User: The target is UPF0157 protein VC_A0354 from Vibrio cholerae: MSRGGFGGLCLGLVVMRCQPLRRALCLLGDNMQFYKADEYQASCENLYRKYELEIAALLPDASIEHIGTSSIPNAVSKGDLDILVGVNGKELENAVKLLSTLGFNEKSDTLRTPELCMLENSSGEDVAFQVVANGSEFEFFVGFRDKLRKNPELVQRYNELKISCTGWSHEEYRRKKSAFIERVLGQA
The starting binder is a nanobody: QLQLVESGGGLVQAGGSMRLSCAASGSIINYAMGWHRQAPGKQRELVAAIARRSTSYDDSVKGRFTISRDNTKNTVYLQMNSLKVEDTAVYYCARFEPGFGRVDYWGQGTQVTVSS

Computed backbone of the complex, before any changes:
């Protein structure tokens, strides 16, 4: 079971920083704050290993991958953890039910299909599971991670974008991030 | 910056059909798109979604509604057949974040009213 953690700008138990400056920013709303890799990645890796064991106990045949920015060396991040859980498509709904026993619920306003379900921690810990059908188009998360792992210059540009959004609202940041990801991956 | 504009709503008798359109001001080819609806006093709910290769539907509309897209016109459609009074709602077009996260753009909505 995940522990209680920080909401808003700070990660829960795995992020080392809840700074006095954050309190001033909370009076102005929920604003973006980013951490350097050495401030959060060791804690995220430990938390990943914990959930990897818990997921494997419930779903011994699942593929489990550390994805998202916390899985990319030198990436700047809010310190959140994303885990991909790959299952046979016929088993996806059962997998979602079993994973909910770890305190995770379906994430609102996200894409939901028979081949994709996004779960978020109900206790406010900044951890999400991406439950995907093996072989589906939703295995994209691994490809994005692997591209960034191989391209330090791309990671540098992504970091600069994130730092430039410090103090922005979450919604403003997500739009800028979306444009960057689209430009990098789907340059059409 | 992206604009999503719904059209095609209105009044229709139960059992009838209606087609909604959502025109995007930019390319949608690499994005999942959805139609959501909100009935009075209810939470907004995903009705149909279309990714690159997949479609999905809420159980309440399966077999009656069809989502489709025309990427050359940057337009998403919702064909609604065999309409029921409980389909009455404001229908919203949505674009999902790359990587299928949360909705990053909503349309302003179009009213669909199904009368008995």
Where do they meet?

Expert: The binder's CDR1 sits near target Glu182, its CDR2 beside target Glu137, and its CDR3 between the target's Leu111 loop and Ser178 helix. Numbering is sequential along each chain. All structures and binding effects here are computed, not measured. Each trial mutates the best design so far and is compared with it.

User: Say what histidine in place of Arg53 and asparagine in place of Val103 do to the interaction.

Expert: They are predicted to loosen it. His53 keeps arginine's contacts with target Glu137, but Asn103 loses valine's backbone hydrogen bond with target Asp109, a plausible cause.

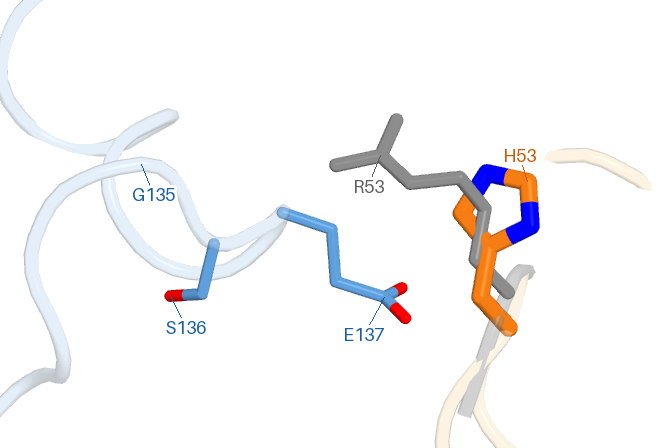
Histidine (orange) in place of Arg53 (gray), near target Glu137 (blue). Dashes in these pictures mark polar contacts in a single prediction; a bond that most other predictions lack is treated as absent in the text.

User: How do leucine in place of Gly99 and tyrosine in place of Asp104 alter the interaction?

Expert: The modelled interaction is diminished. Both old residues only graze the target, whereas Leu99 reaches its Phe140 and Phe141, and Tyr104 its Arg174 and Arg175. These added contacts don't explain the decline.

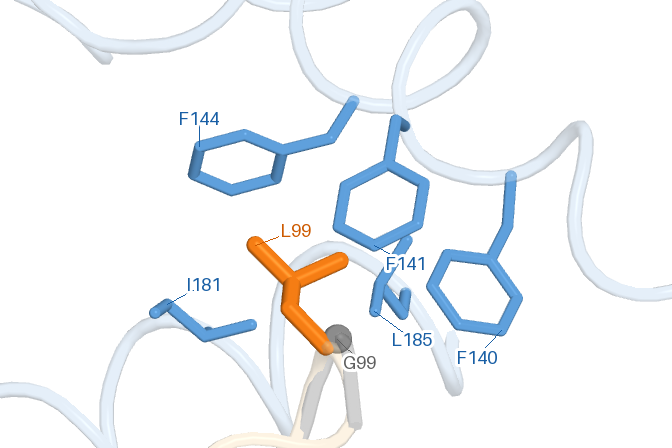
Leucine in place of Gly99, near target Phe140, Phe141 and Ile181.

User: Is tyrosine in place of Asn30, with histidine in place of Arg102, worth synthesizing?

Expert: Likely yes: predicted binding improves, and both carry forward. Tyr30 trades a hydrogen bond to target Glu182 for wider packing along that helix. His102 rests on target Arg174, giving up arginine's salt bridge with target Glu120 but escaping the like charge of target Lys107. Either mutation could be responsible.

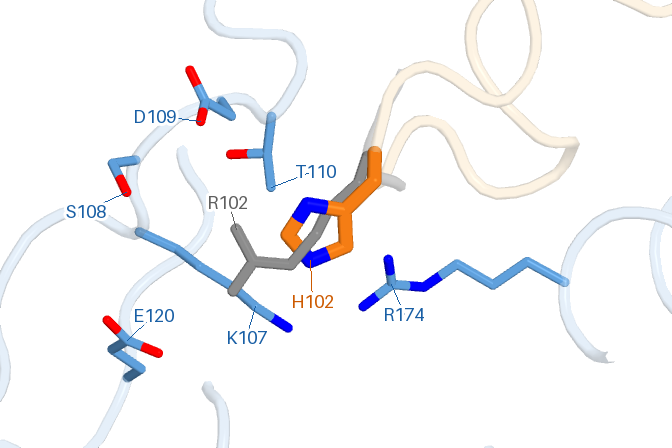
Histidine in place of Arg102, near target Lys107, Glu120 and Arg174.

User: Verdict on aspartate in place of Ser54 and alanine in place of Asp104?

Expert: Detrimental, by prediction. Ser54's hydrogen bonds to target Glu115 and Glu137 give way to a probably repulsive negative charge. Ala104 loses the bonds aspartate now makes to target Arg175 and Ser178.

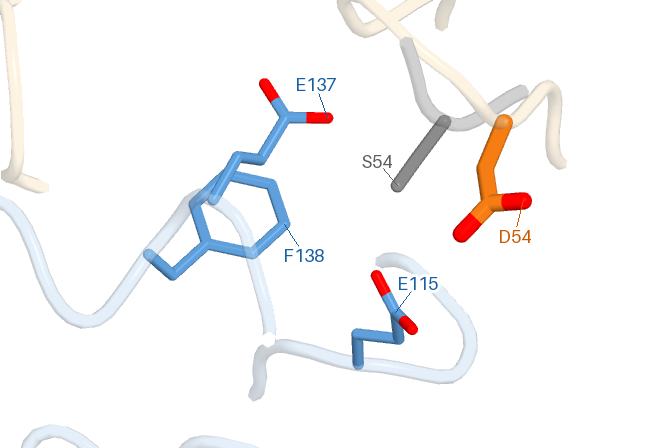
Aspartate in place of Ser54, near target Glu115 and Glu137.

User: Rate histidine in place of Arg53 with aspartate in place of Ser54.

Expert: Harmful, the predictions suggest. His53 adds a hydrogen bond to target Glu137 and Asp54 finds target Thr113, but the aspartate again neighbours target Glu115. Both trials with Asp54 fit an acidic patch disfavoring another acid, though neither isolates it.

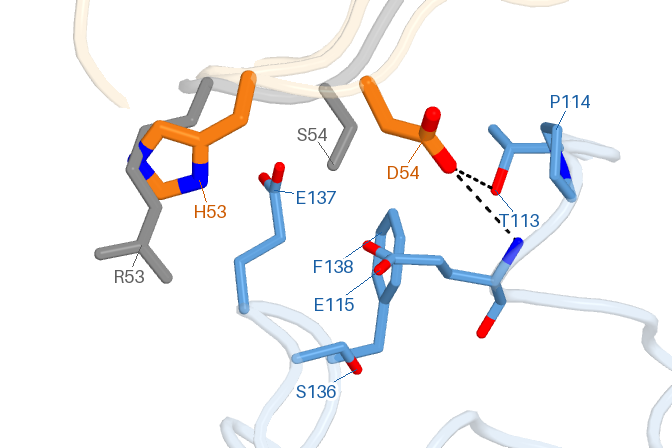
Aspartate in place of Ser54 and histidine in place of Arg53, near target Glu115 and Glu137.

User: What does lysine in place of Phe100 do?

Expert: It loosens the modelled interaction. Phenylalanine fills a hydrophobic pocket formed by target Leu111, Leu116, Phe138, Phe140 and Phe141. Lysine instead forms salt bridges with target Asp80 and Asp82, near the target's positive Lys78. These apparently cannot repay vacating the pocket.

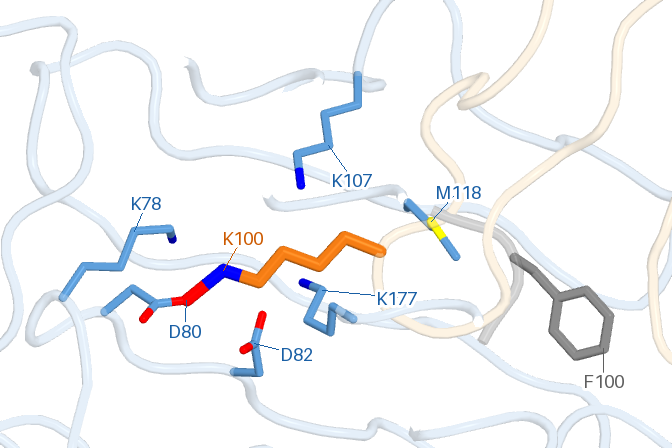
Lysine in place of Phe100, old binder overlaid on the new pose, near target Asp80 and Asp82.

User: How do proline in place of Gly99 and proline in place of His102 alter the interaction?

Expert: They leave it essentially unaltered in the prediction, so neither is kept. Pro99 packs against target Phe140 and Phe141, which glycine only brushes, while position 102 shifts from target Arg174 to Asp109.

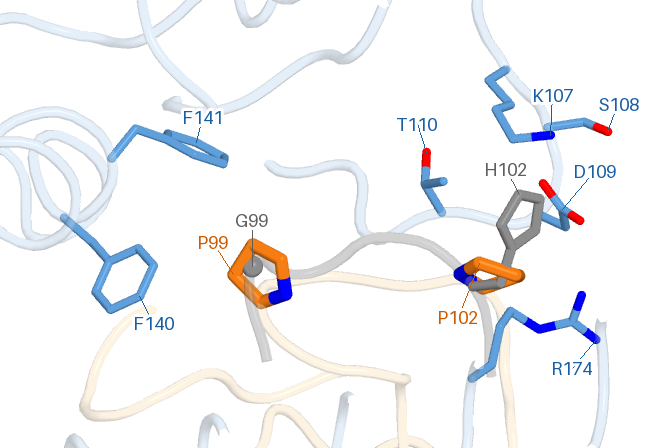
Prolines in place of Gly99 and His102, near target Asp109, Phe140 and Phe141.

User: Is tyrosine in place of both Ala51 and Pro98 worth making?

Expert: No, it is expected to bind worse. Tyr51 extends from target Phe138 to Glu137, and Tyr98 adds target Phe140 and Leu185 to proline's contacts. However, binder Arg52 and Arg53 lose their backbone bonds to target Glu137, so bulk at 51 may displace CDR2.

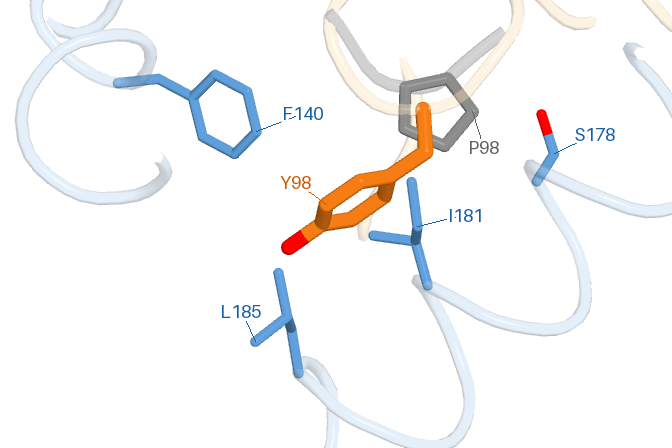
Tyrosine in place of Pro98, near target Phe140, Ser178 and Ile181.

User: Verdict on asparagine in place of Ser56 and tryptophan in place of Glu97?

Expert: Strongly detrimental, as computed. Asn56 preserves serine's contacts with target Arg112 and Thr113. Trp97 packs along the helix but sacrifices a salt bridge with target Lys177, making lost charge or added bulk there the likelier cause.

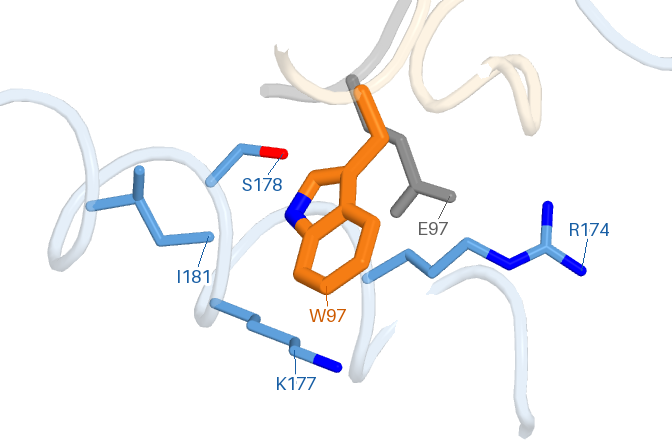
Tryptophan in place of Glu97, near target Lys177, Ser178 and Ile181.

User: Rate glycine in place of Ser56 with phenylalanine in place of Gly101.

Expert: Beneficial, by prediction, and both carry forward. Gly56 gives up a hydrogen bond to target Arg112. Phe101 exchanges a backbone bond with target Leu111 for packing against target Met118 and Phe141. Burying the ring may outweigh both losses.

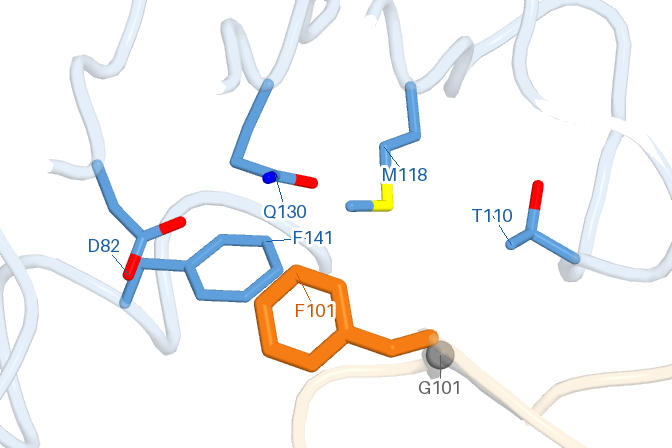
Phenylalanine in place of Gly101, near target Met118 and Phe141.

User: What do aspartate in place of Glu97 and lysine in place of Phe100 do?

Expert: They tighten the predicted interaction, and both are kept. Asp97 stays against target Arg174 but loses the bridge to target Lys177. Phe100 by now packs only against target Phe141, and its replacement pairs with target Asp80 and Asp82. Binder Phe101 occupies the hydrophobic pocket in the resulting design, which may explain why lysine fits here despite its earlier cost.

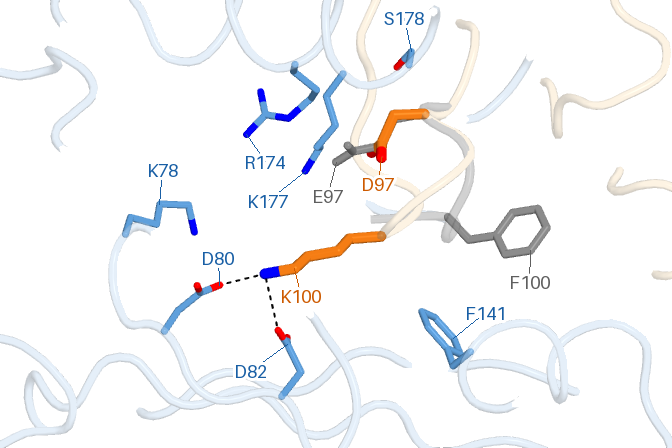
Lysine in place of Phe100 and aspartate in place of Glu97, old binder overlaid on the new pose, near target Asp80, Asp82 and Arg174.

User: How do leucine in place of Ser27 and tyrosine in place of Val103 alter the interaction?

Expert: The predicted interaction is greatly diminished. Ser27 has no lasting contact, while Val103 packs and hydrogen-bonds with target Asp109. That casts suspicion on tyrosine, but the new complex is too uncertain to interpret.

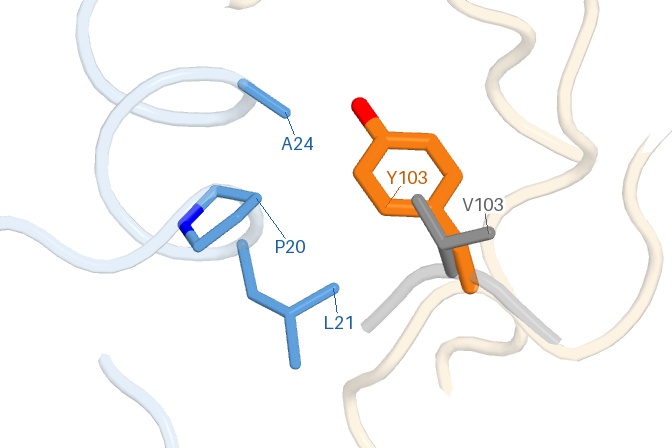
Tyrosine in place of Val103, old binder overlaid on the new pose, with target Pro20, Leu21 and Ala24.

User: Is leucine in place of Phe101, with glutamate in place of His102, worth synthesizing?

Expert: Probably not; modelled binding looks unchanged. Leu101 keeps most pocket contacts but misses target Leu116, while Glu102 turns packing against target Lys107 into a salt bridge. A loss and a gain may cancel.

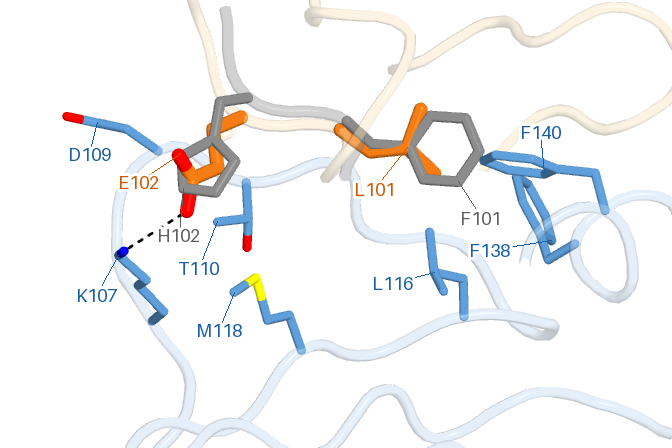
Leucine in place of Phe101 and glutamate in place of His102, near target Lys107 and Leu116.

User: Verdict on serine in place of Tyr30 and tyrosine in place of His102?

Expert: Neutral, as predicted, so neither stays. Ser30 swaps packing against target Gly186 for a hydrogen bond to target Glu182. Tyr102 leaves target Lys107 and bonds to target Glu120.

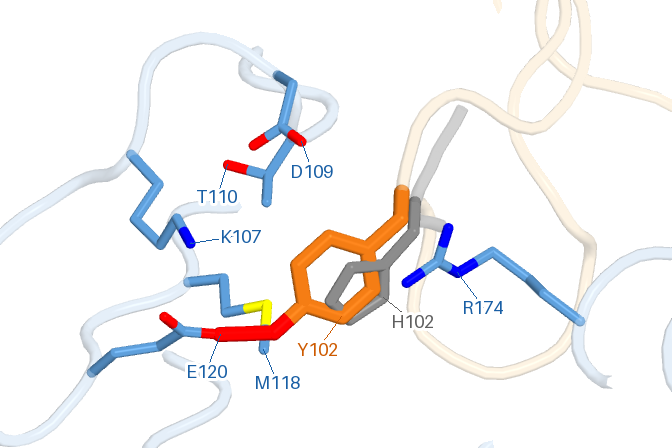
Tyrosine in place of His102, near target Met118 and Glu120.

User: Rate lysine in place of Arg52 with histidine in place of Arg95.

Expert: Expected to be neutral, and neither is kept. Position 52 holds target Glu137 through its backbone, which lysine preserves. Arg95 only grazes target Ser178, and histidine makes no lasting contact.

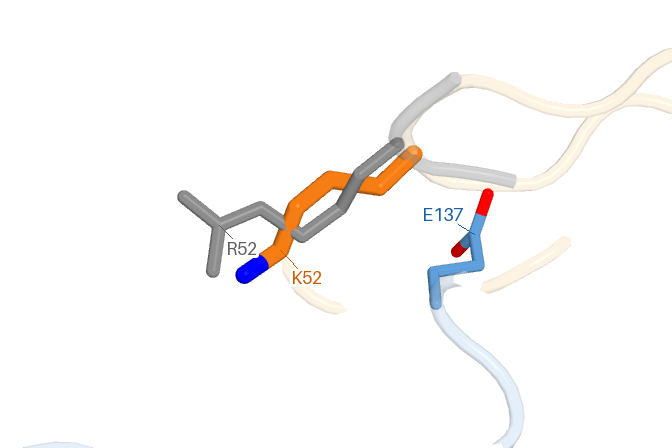
Lysine in place of Arg52, near target Glu137.

User: What does glutamine in place of Asp104 do?

Expert: Nothing notable; the predicted interaction holds, and aspartate stays. Both residues contact target Arg174 and Arg175 and hydrogen-bond to target Ser178, suggesting that polarity matters more here than charge.

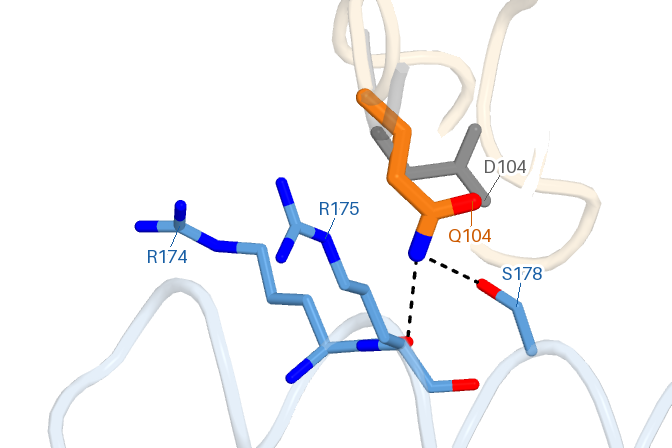
Glutamine in place of Asp104, near target Arg174, Arg175 and Ser178.

User: How does glutamate in place of His102, alone, alter the interaction?

Expert: The computed interaction is slightly enhanced, and the mutation is kept. Histidine merely packs against target Lys107 and Arg174, whereas glutamate forms salt bridges with both. Losing contact with target Thr110 and Met118 may limit the gain.

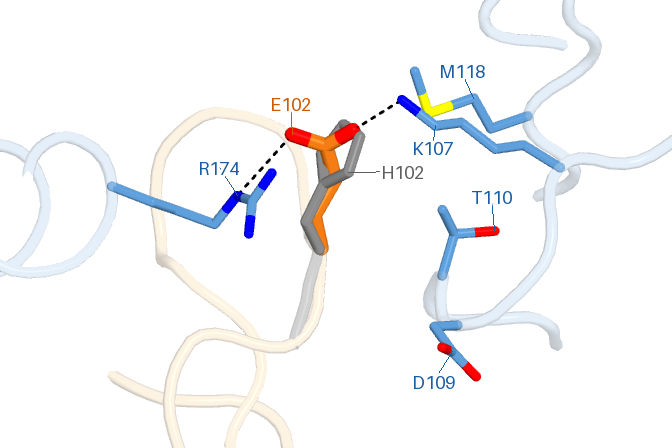
Glutamate in place of His102, near target Lys107 and Arg174.

User: Is asparagine in place of Tyr30, with tyrosine in place of Pro98, worth making?

Expert: Probably not; predicted binding is about the same. Asn30 trades packing against target Leu185 and Gly186 for a hydrogen bond to target Glu182. Tyr98 retains proline's contacts and adds target Phe140 and Glu182.

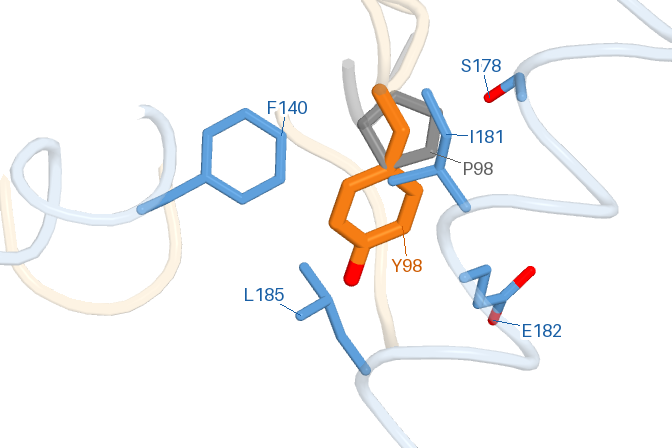
Tyrosine in place of Pro98, near target Phe140, Ile181 and Glu182.

User: Verdict on glutamine in place of Pro98?

Expert: Neutral in the prediction, so proline stays. Both lie against target Ser178 and Ile181, and glutamine's extra backbone bond to that serine brings no evident benefit.

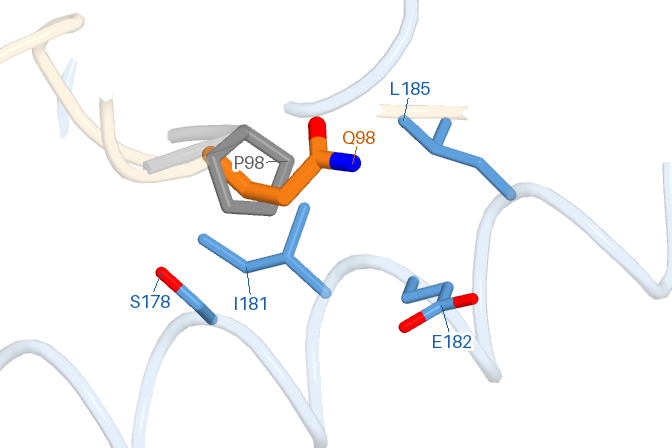
Glutamine in place of Pro98, near target Ser178 and Ile181.

User: Which design is best overall?

Expert: The one carrying Tyr30, Gly56, Asp97, Lys100, Phe101 and Glu102. Its modelled interface is confident, and it is predicted to bind far better than the start: QLQLVESGGGLVQAGGSMRLSCAASGSIIYYAMGWHRQAPGKQRELVAAIARRSTGYDDSVKGRFTISRDNTKNTVYLQMNSLKVEDTAVYYCARFDPGKFEVDYWGQGTQVTVSS

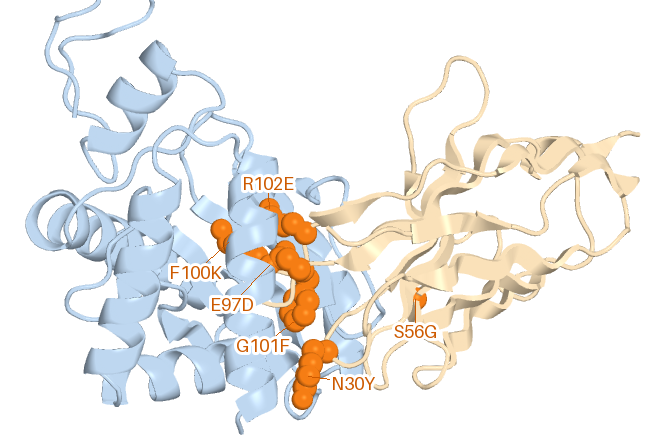
The final complex, with the target pale blue, the binder pale orange and mutated side chains as orange spheres.

User: What does this target want from a binder?

Expert: The predictions favor a CDR3 that fills the hydrophobic pocket around target Phe138 and Phe140, here with Phe101. With that pocket occupied, they favor complementary charges alongside: Lys100 facing target Asp80 and Asp82, and Glu102 between target Lys107 and Arg174.

They also favor keeping an acid at binder position 97, valine at 103 against target Asp109, a polar hydrogen-bonding residue at 104, and serine at 54, with the CDR2 backbone holding target Glu137. Binder positions 30, 52, 95 and 98 appear more tolerant.

They disfavor trading the pocket's hydrophobic occupant for salt bridges. On the weaker evidence of paired mutations, they also disfavor an acid at binder position 54 and bulky side chains at 51, 97, 99 or 103.